Scientist: The surface this binder covers is made mostly of loops, with exposed aromatic and charged side chains. It belongs to 2,3-bisphosphoglycerate-dependent phosphoglycerate mutase from Bacillales.

The target is: METNIYFIRHAHSPFIYGQERKRPLSKEGRESATKLVNSLQDISFDTVLSSPYTRSLQTLEGLIDPSKIIVKEDLRERTLKGNYKLPENEIELAIKKSFEDLDFRLEGGETVREAQCRSLPIIFKIIENPAFKNVAIGTHGNIMTCIMNYFDNSFGYTFWKSTEKPDTYKLTFNGYHLISVTKIKF

The starting 88-residue minibinder is: SLEAELERLIERYNEVAARNEEGEKVKPADREELLRLLRRIGEVEQALHPSDMDVDALLAKVDDNPDATKEDFNPVLNELMGYSGANF

A model of the two together, with the target as the first chain:
């Protein structure tokens, strides 16, 4: 059974310390999200899921009726660390290390393995349902990479760093096997 | 605790900032409160993690701008907490 999952990384959202769940898209982020959604209008999605985070939901605006979006807590971004100060370069080095050692985490954060553990059941339920041929998932860069890493270990730090806001990756599965990944241009 | 106070200060900052519209000058009463909150956040953060961070210089970025919007204020909070240009 072939299943296409379109992972949509949210558009630009200015970082606001302490507002991880609620920080909205910027004006330029809303403009690019509209372009992204328009590029996907010809796809008939059997279901659309999203992270509960504001920036993910806003990126999907116009894709379908908002009441039909299925919100899943476990599609939220990977927690990188607790509420303490750490230089940005040290956070990025920790992201790199976490894809080299899937059980690594900063204090207060999640490992890649933990992020996979909470998110993969959502993916498996989609793959196992023969009624789902094309599915869209609004989510975030790090958690998306964690999911992709489970199916193909070449998706790690370098892939995560290459992704843009917004971005769409079409993952094609045959049963539980990932057979292709295509970046969708818009 | 200082950690708990810091958490409450950041939460209050974000409540006050959210009362203001994107791209508009922060209302005078909210501006006063945001400046006070940022000063206290800087003091508490310095007490928790002493560094050569120049809290006065960071605050001047908005204190010297009477027309500052929340888009001008939020980066100061980010920098006080060690994030400048974060892309995560």
């Amino acid at each position: 059974m072939e299943t296409n999952i379109y992972f949509i990384r949210h558009a630009h959202s200015p970082f606001i310390y302490g507002q991880e769940r609620k920080r909205p898209l910027s004006k330029e982020g809303r403009e690019s999200a509209t372009k992204l959604v328009n590029s996907l209008q010809d796809i008939s999605f059997d279901t659309v899921l999203s992270s509960p985070y504001t920036r993910s939901l806003q990126t999907l605006e116009g894709l379908i009726d908002p009441s039909k979006i299925i919100v899943k807590e476990d599609l939220r971004e990977r927690t990188l660390k607790g509420n303490y100060k750490l230089p940005e370069n040290e956070i990025e080095l920790a992201i790199k290390k976490s894809f080299e050692d899937l059980d690594f985490r900063l204090e207060g954060g999640e490992t890649v393995r933990e992020a996979q553990c909470r998110s993969l059941p959502i993916i498996f339920k989609i793959i196992e349902n023969p009624a789902f041929k094309n599915v869209a998932i609004g989510t975030h860069g790090n958690i998306m990479t964690c999911i992709m890493n489970y199916f193909d270990n070449s998706f790690g730090y370098t892939f995560w760093k290459s992704t843009e806001k917004p971005d769409t990756y079409k993952l094609t599965f045959n049963g539980y096997h990932l057979i292709s990944v295509t970046k969708i241009k818009f | 605790s200082l950690e708990a106070e810091l958490e409450r200060l950041i939460e209050r900052y974000n409540e006050v900032a959210a009362r203001n519209e994107e791209g508009e000058k922060v209302k005078p009463a909210d501006r006063e409160e945001l400046l006070r909150l940022l000063r206290r956040i800087g003091e508490v953060e310095q007490a928790l993690h002493p560094s050569d961070m120049d809290v006065d210089a960071l605050l001047a970025k908005v204190d010297d701008n009477p027309d500052a919007t929340k888009e001008d204020f939020n980066p100061v909070l980010n920098e006080l907490m060690g994030y400048s240009g974060a892309n995560f």

Colleague: Every structure and outcome here is computed, not measured in an assay. Each design is made from, and compared with, the best so far, which we call the reference.

Scientist: After N14H, how well does the binder bind?

Colleague: Far better, in the prediction, so this becomes the reference. On helix 1, histidine hydrogen-bonds to the target's Y17 backbone and rests against Q19, just as asparagine does, so the contacts don't explain the gain.

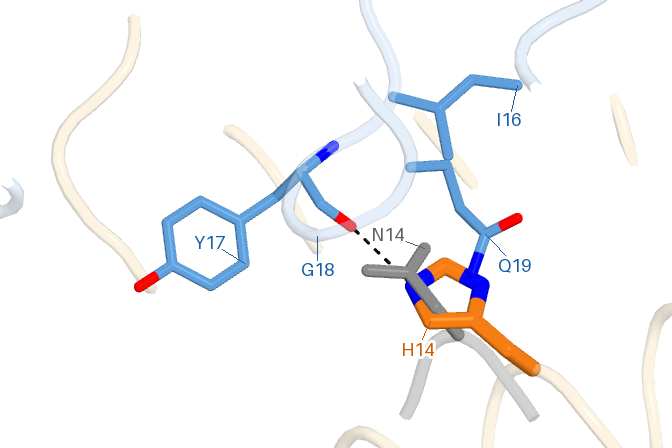
N14H is shown near target Y17 and Q19, with the old side chain gray, the new one orange and target residues blue. Throughout, dashed lines are the polar contacts of just the one model drawn; the text follows the consensus of the predictions, so the two can differ.

Scientist: Is I10R with N87M and F88M an improvement or a regression?

Colleague: A large predicted regression, with no reliable placement of the binder. In the reference, binder I10 touches target Y17, N87 hydrogen-bonds to target S13, R23 and K165, and F88 sits among target L80, I91, I95 and W160. Disturbing any of these could be responsible.

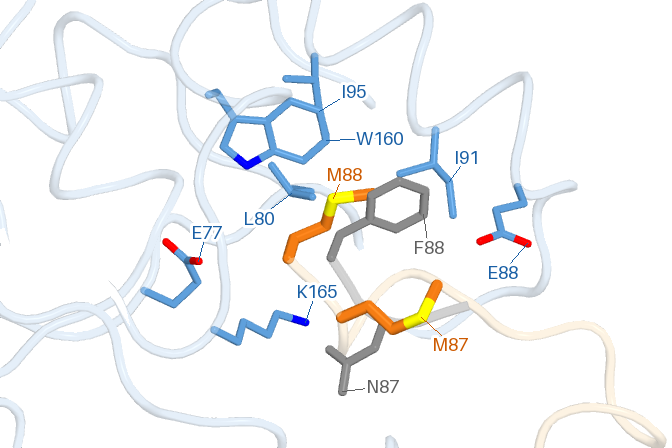
F88M and N87M are shown with target L80, I91, I95, W160 and K165.

Scientist: How does N87D stack up against the reference?

Colleague: Roughly level in predicted binding, so it isn't kept. This tail residue trades hydrogen bonds to target S13 and R23 for salt bridges with R23 and K165, apparently an even exchange.

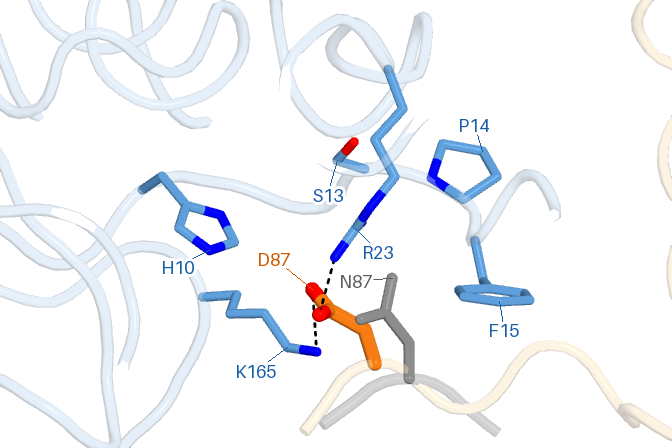
N87D is shown with target S13, R23 and K165.

Scientist: Does S1D impair binding?

Colleague: No, modelled binding is about the same, and the reference stays. Neither residue at the binder's N-terminus makes lasting contact with the target.

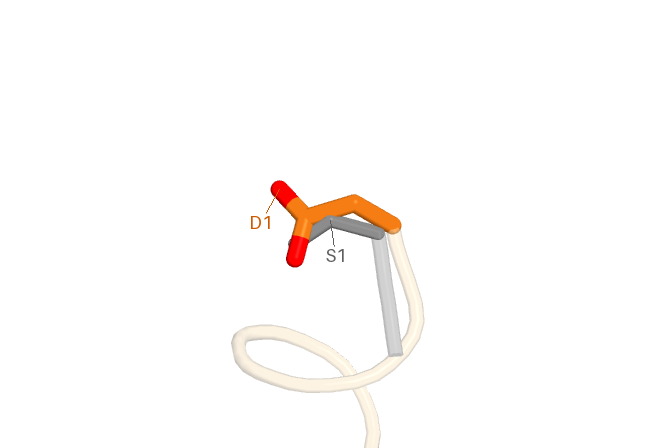
S1D is shown with no target residue close enough to draw.

Scientist: Do E22P, E45L and Y83V together cost us anything?

Colleague: Yes, predicted binding falls sharply. All three loop positions lose contacts: 22 with target P24, 45 its salt bridge with target K85, and 83 its hold on target Y17 and K81, the smaller valine reaching only F15. Their effects can't be separated.

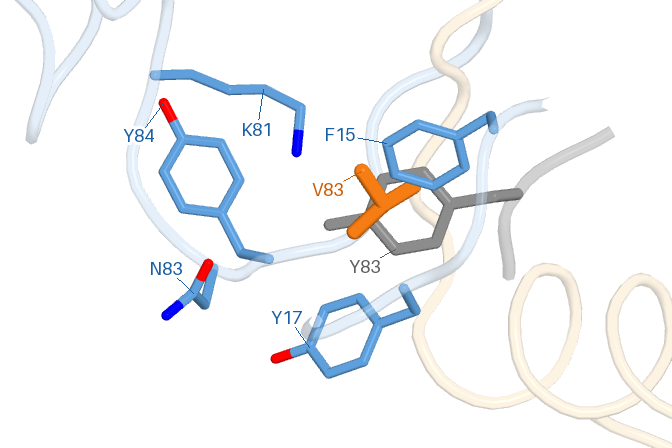
Y83V is shown with target F15, Y17 and K81.

Scientist: After A86K and N87D, how well does it bind?

Colleague: Better, by prediction, and both carry forward. Lysine keeps alanine's contact with target E88 and adds a salt bridge to E92, while aspartate again pairs with target R23 and K165. Since N87D alone is level, the lysine probably supplies the gain, perhaps with the aspartate's help.

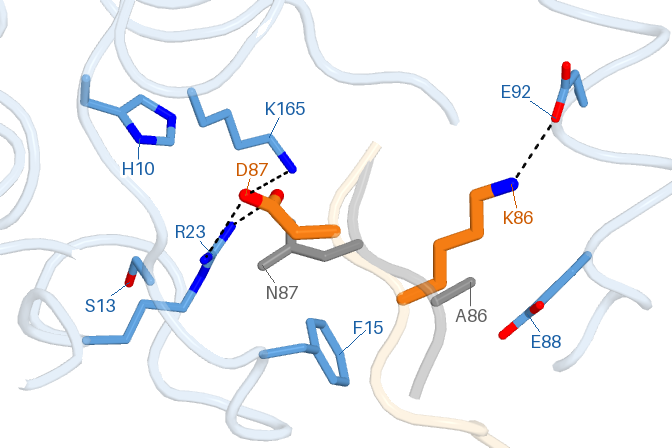
A86K and N87D are shown with target R23, E88, E92 and K165.

Scientist: Is E45P with L48R and S84G an improvement or a regression?

Colleague: A predicted improvement, and the new reference. Where leucine has no steady partner, the loop's R48 lies against target L86 and pairs with E90. Glycine 84 bonds to target E88 through its backbone, and binder E3 gains target G82 and N83. These gains seem to outweigh losses that include position 45's salt bridge to target K85, though no change is isolated.

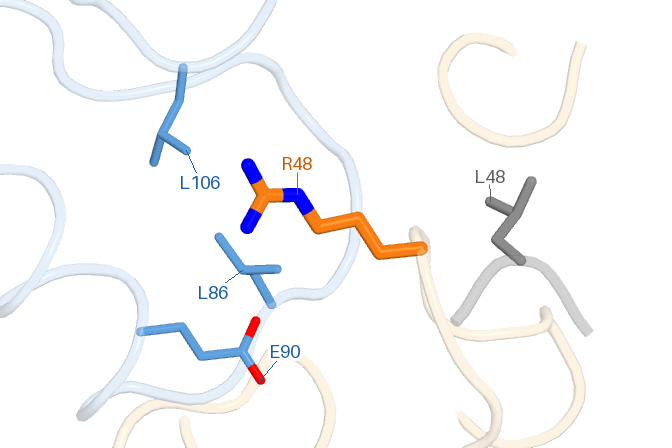
L48R is shown with target L86 and E90, the old binder laid onto the new pose.

Scientist: How does N78F compare with the reference?

Colleague: Far behind in predicted binding. On helix 4, asparagine hydrogen-bonds to the backbone of target F15 and Y17. Phenylalanine touches both residues but cannot make those bonds, which likely explains the drop.

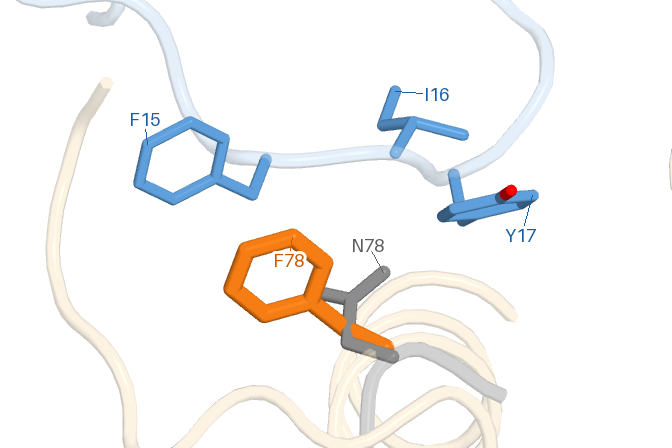
N78F is shown with target F15, I16 and Y17.

Scientist: Does G85H impair binding?

Colleague: No, computed binding is on par, and the reference stands. This tail position bonds to target E88 through its backbone, which histidine can also do. Binder D87 loses two favorable contacts, but also its proximity to the like-charged target E20.

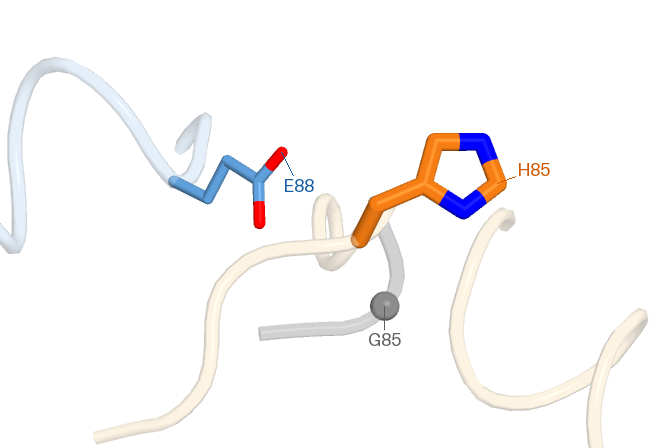
G85H is shown with target E88.

Scientist: Do I10V, R48D and L77R cost us anything?

Colleague: Yes, a great deal of predicted binding, and the binder's placement becomes uncertain. Binder I10 and L77 both lean on target Y17 in the reference; one shrinks and the other becomes charged. R48D reverses the charge facing target E90. Each is a plausible cause.

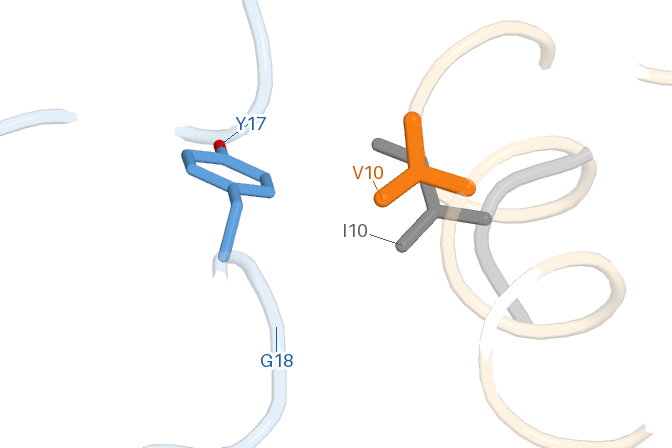
I10V is shown with target Y17 and G18, the variant laid onto the earlier pose.

Scientist: After G42R and G85Y, how well does it bind?

Colleague: Much less well, the model predicts. Tyrosine keeps the backbone bond to target E88, but position 42, on helix 2, loses its backbone bond to target K85, and binder E3 leaves target G82 and N83. Arginine may not fit where glycine does.

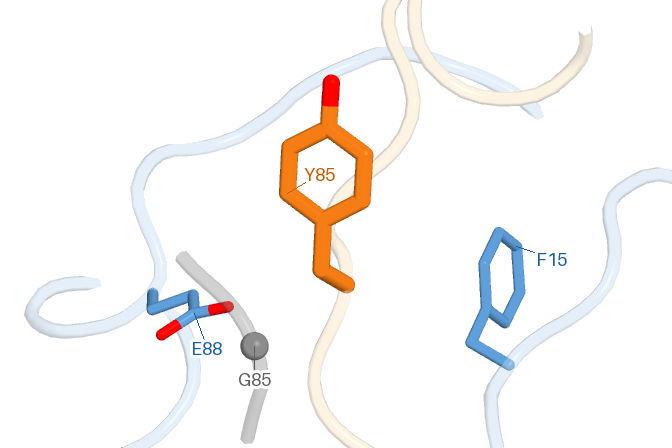
G85Y is shown with target F15 and E88.

Scientist: Is G42R with M81I an improvement or a regression?

Colleague: A large predicted regression. Position 42 again loses target K85. On helix 4, isoleucine keeps methionine's contact with target Y17 but drops K85 and the backbone bond to L86. G42R is common to both setbacks, though it never appears alone.

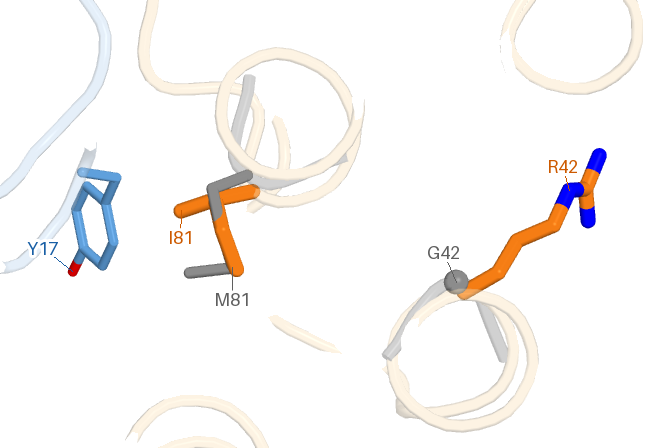
M81I and G42R are shown with target Y17, the old binder laid onto the new pose.

Scientist: How does the design with L6H, G82D and D87G stack up?

Colleague: Far behind, as modelled. Histidine adds a bond to the target's N83 backbone, and aspartate adds contact with target L86 and P87. Glycine, however, gives up the salt bridges to target R23 and K165, and binder E3, Q46 and A47 each lose a contact. The cause could lie in several places.

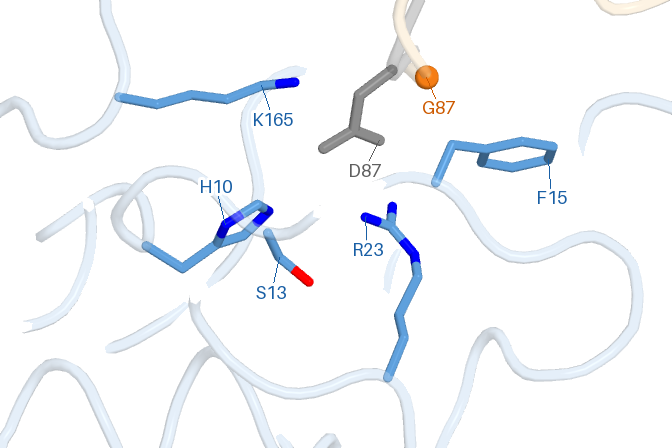
D87G is shown with target R23 and K165.

Scientist: Do H14S and M81E impair binding?

Colleague: Yes, severely in the prediction, which finds no dependable arrangement. Serine may be too short to replace histidine along target Y17 to Q19, and glutamate puts a charge where methionine meets the ring of target Y17.

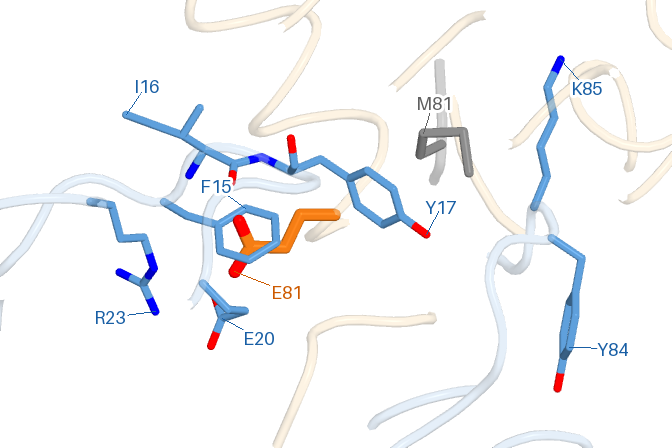
M81E is shown with target Y17, Y84 and K85, the variant laid onto the earlier pose.

Scientist: Do Q46L and R48V cost us anything?

Colleague: Yes, predicted binding is weaker. Leucine keeps target K85 but loses P87. Valine only grazes target L86 and E90 and cannot form arginine's salt bridge, while binder H49 stops packing against E90. This patch seems to suit longer, polar side chains.

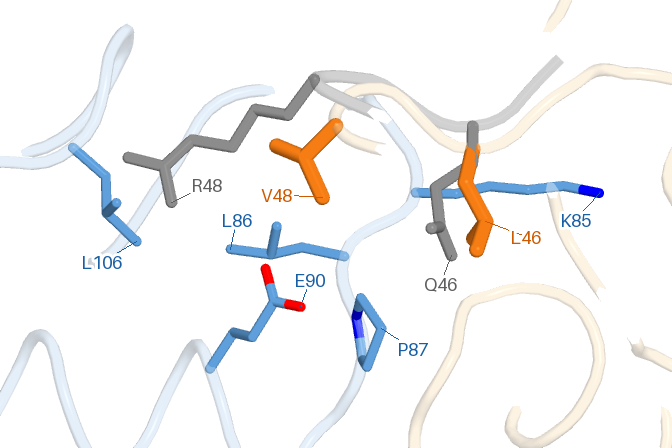
Q46L and R48V are shown with target K85, L86, P87 and E90.

Scientist: After H14N and E43W, how well does it bind?

Colleague: It is expected to bind far less well. Asparagine keeps target Y17 and Q19 but loses G18, while position 43 loses only a glancing contact with target K85. Binder A47's backbone bond to K85 also goes. The drop fits histidine's earlier advantage, though tryptophan may contribute.

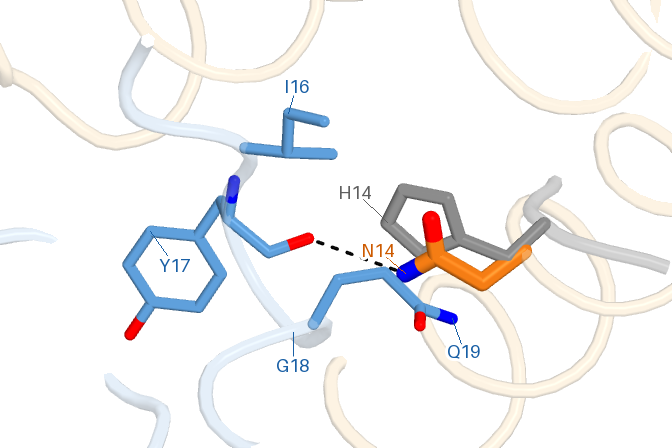
H14N is shown with target Y17, G18 and Q19.

Scientist: Is H49M with F88E an improvement or a regression?

Colleague: A large predicted regression, and the binder shifts. Methionine loses histidine's contacts with target P87 and E90. Glutamate gives up phenylalanine's hydrophobic pocket and lies near target E77, where the like charges probably repel.

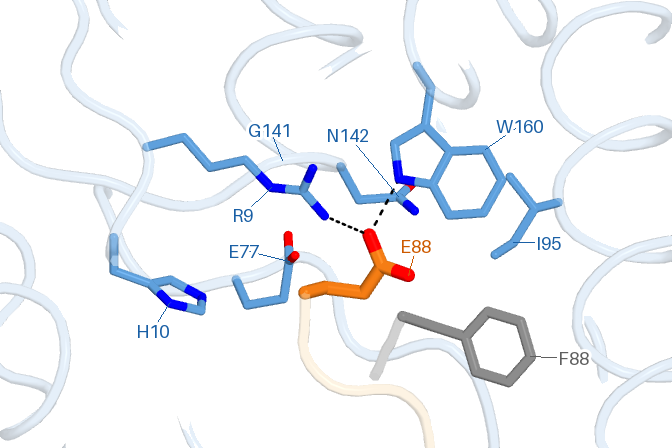
F88E is shown with target E77, I95 and W160.

Scientist: Which design is best overall?

Colleague: The one carrying N14H, E45P, L48R, S84G, A86K and N87D. It is predicted to bind far better than the start, with a confidently modelled interface.

Its sequence is: SLEAELERLIERYHEVAARNEEGEKVKPADREELLRLLRRIGEVPQARHPSDMDVDALLAKVDDNPDATKEDFNPVLNELMGYGGKDF

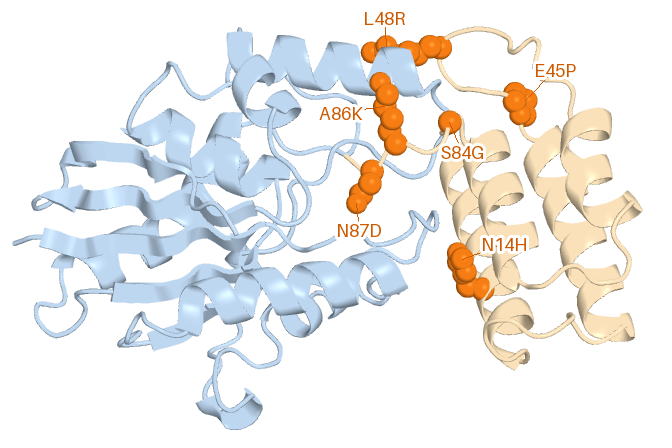
The final complex is shown with the target pale blue, the binder pale orange and side chains that differ from the start as orange spheres.

Scientist: So what does this target want from a binder?

Colleague: Along the target's F15 to Q19 loop, the predictions favor histidine at binder position 14 and asparagine at 78, both bonding to exposed backbone. Single changes support those two. Grouped changes suggest keeping binder I10, L77, M81 and Y83 packed around target Y17.

Along the target's K85 to E92 stretch, they favor glycine at binder 42, polar residues at 46 and 49, and positive charges at 48 and 86, facing target E90 and E92. Binder 87 accepts asparagine or aspartate, and 88 appears to need a large hydrophobic ring against target L80, I91, I95 and W160. They disfavor trading backbone hydrogen bonds for bulk, shortening the side chains that reach charged partners, and putting charges into the hydrophobic contacts.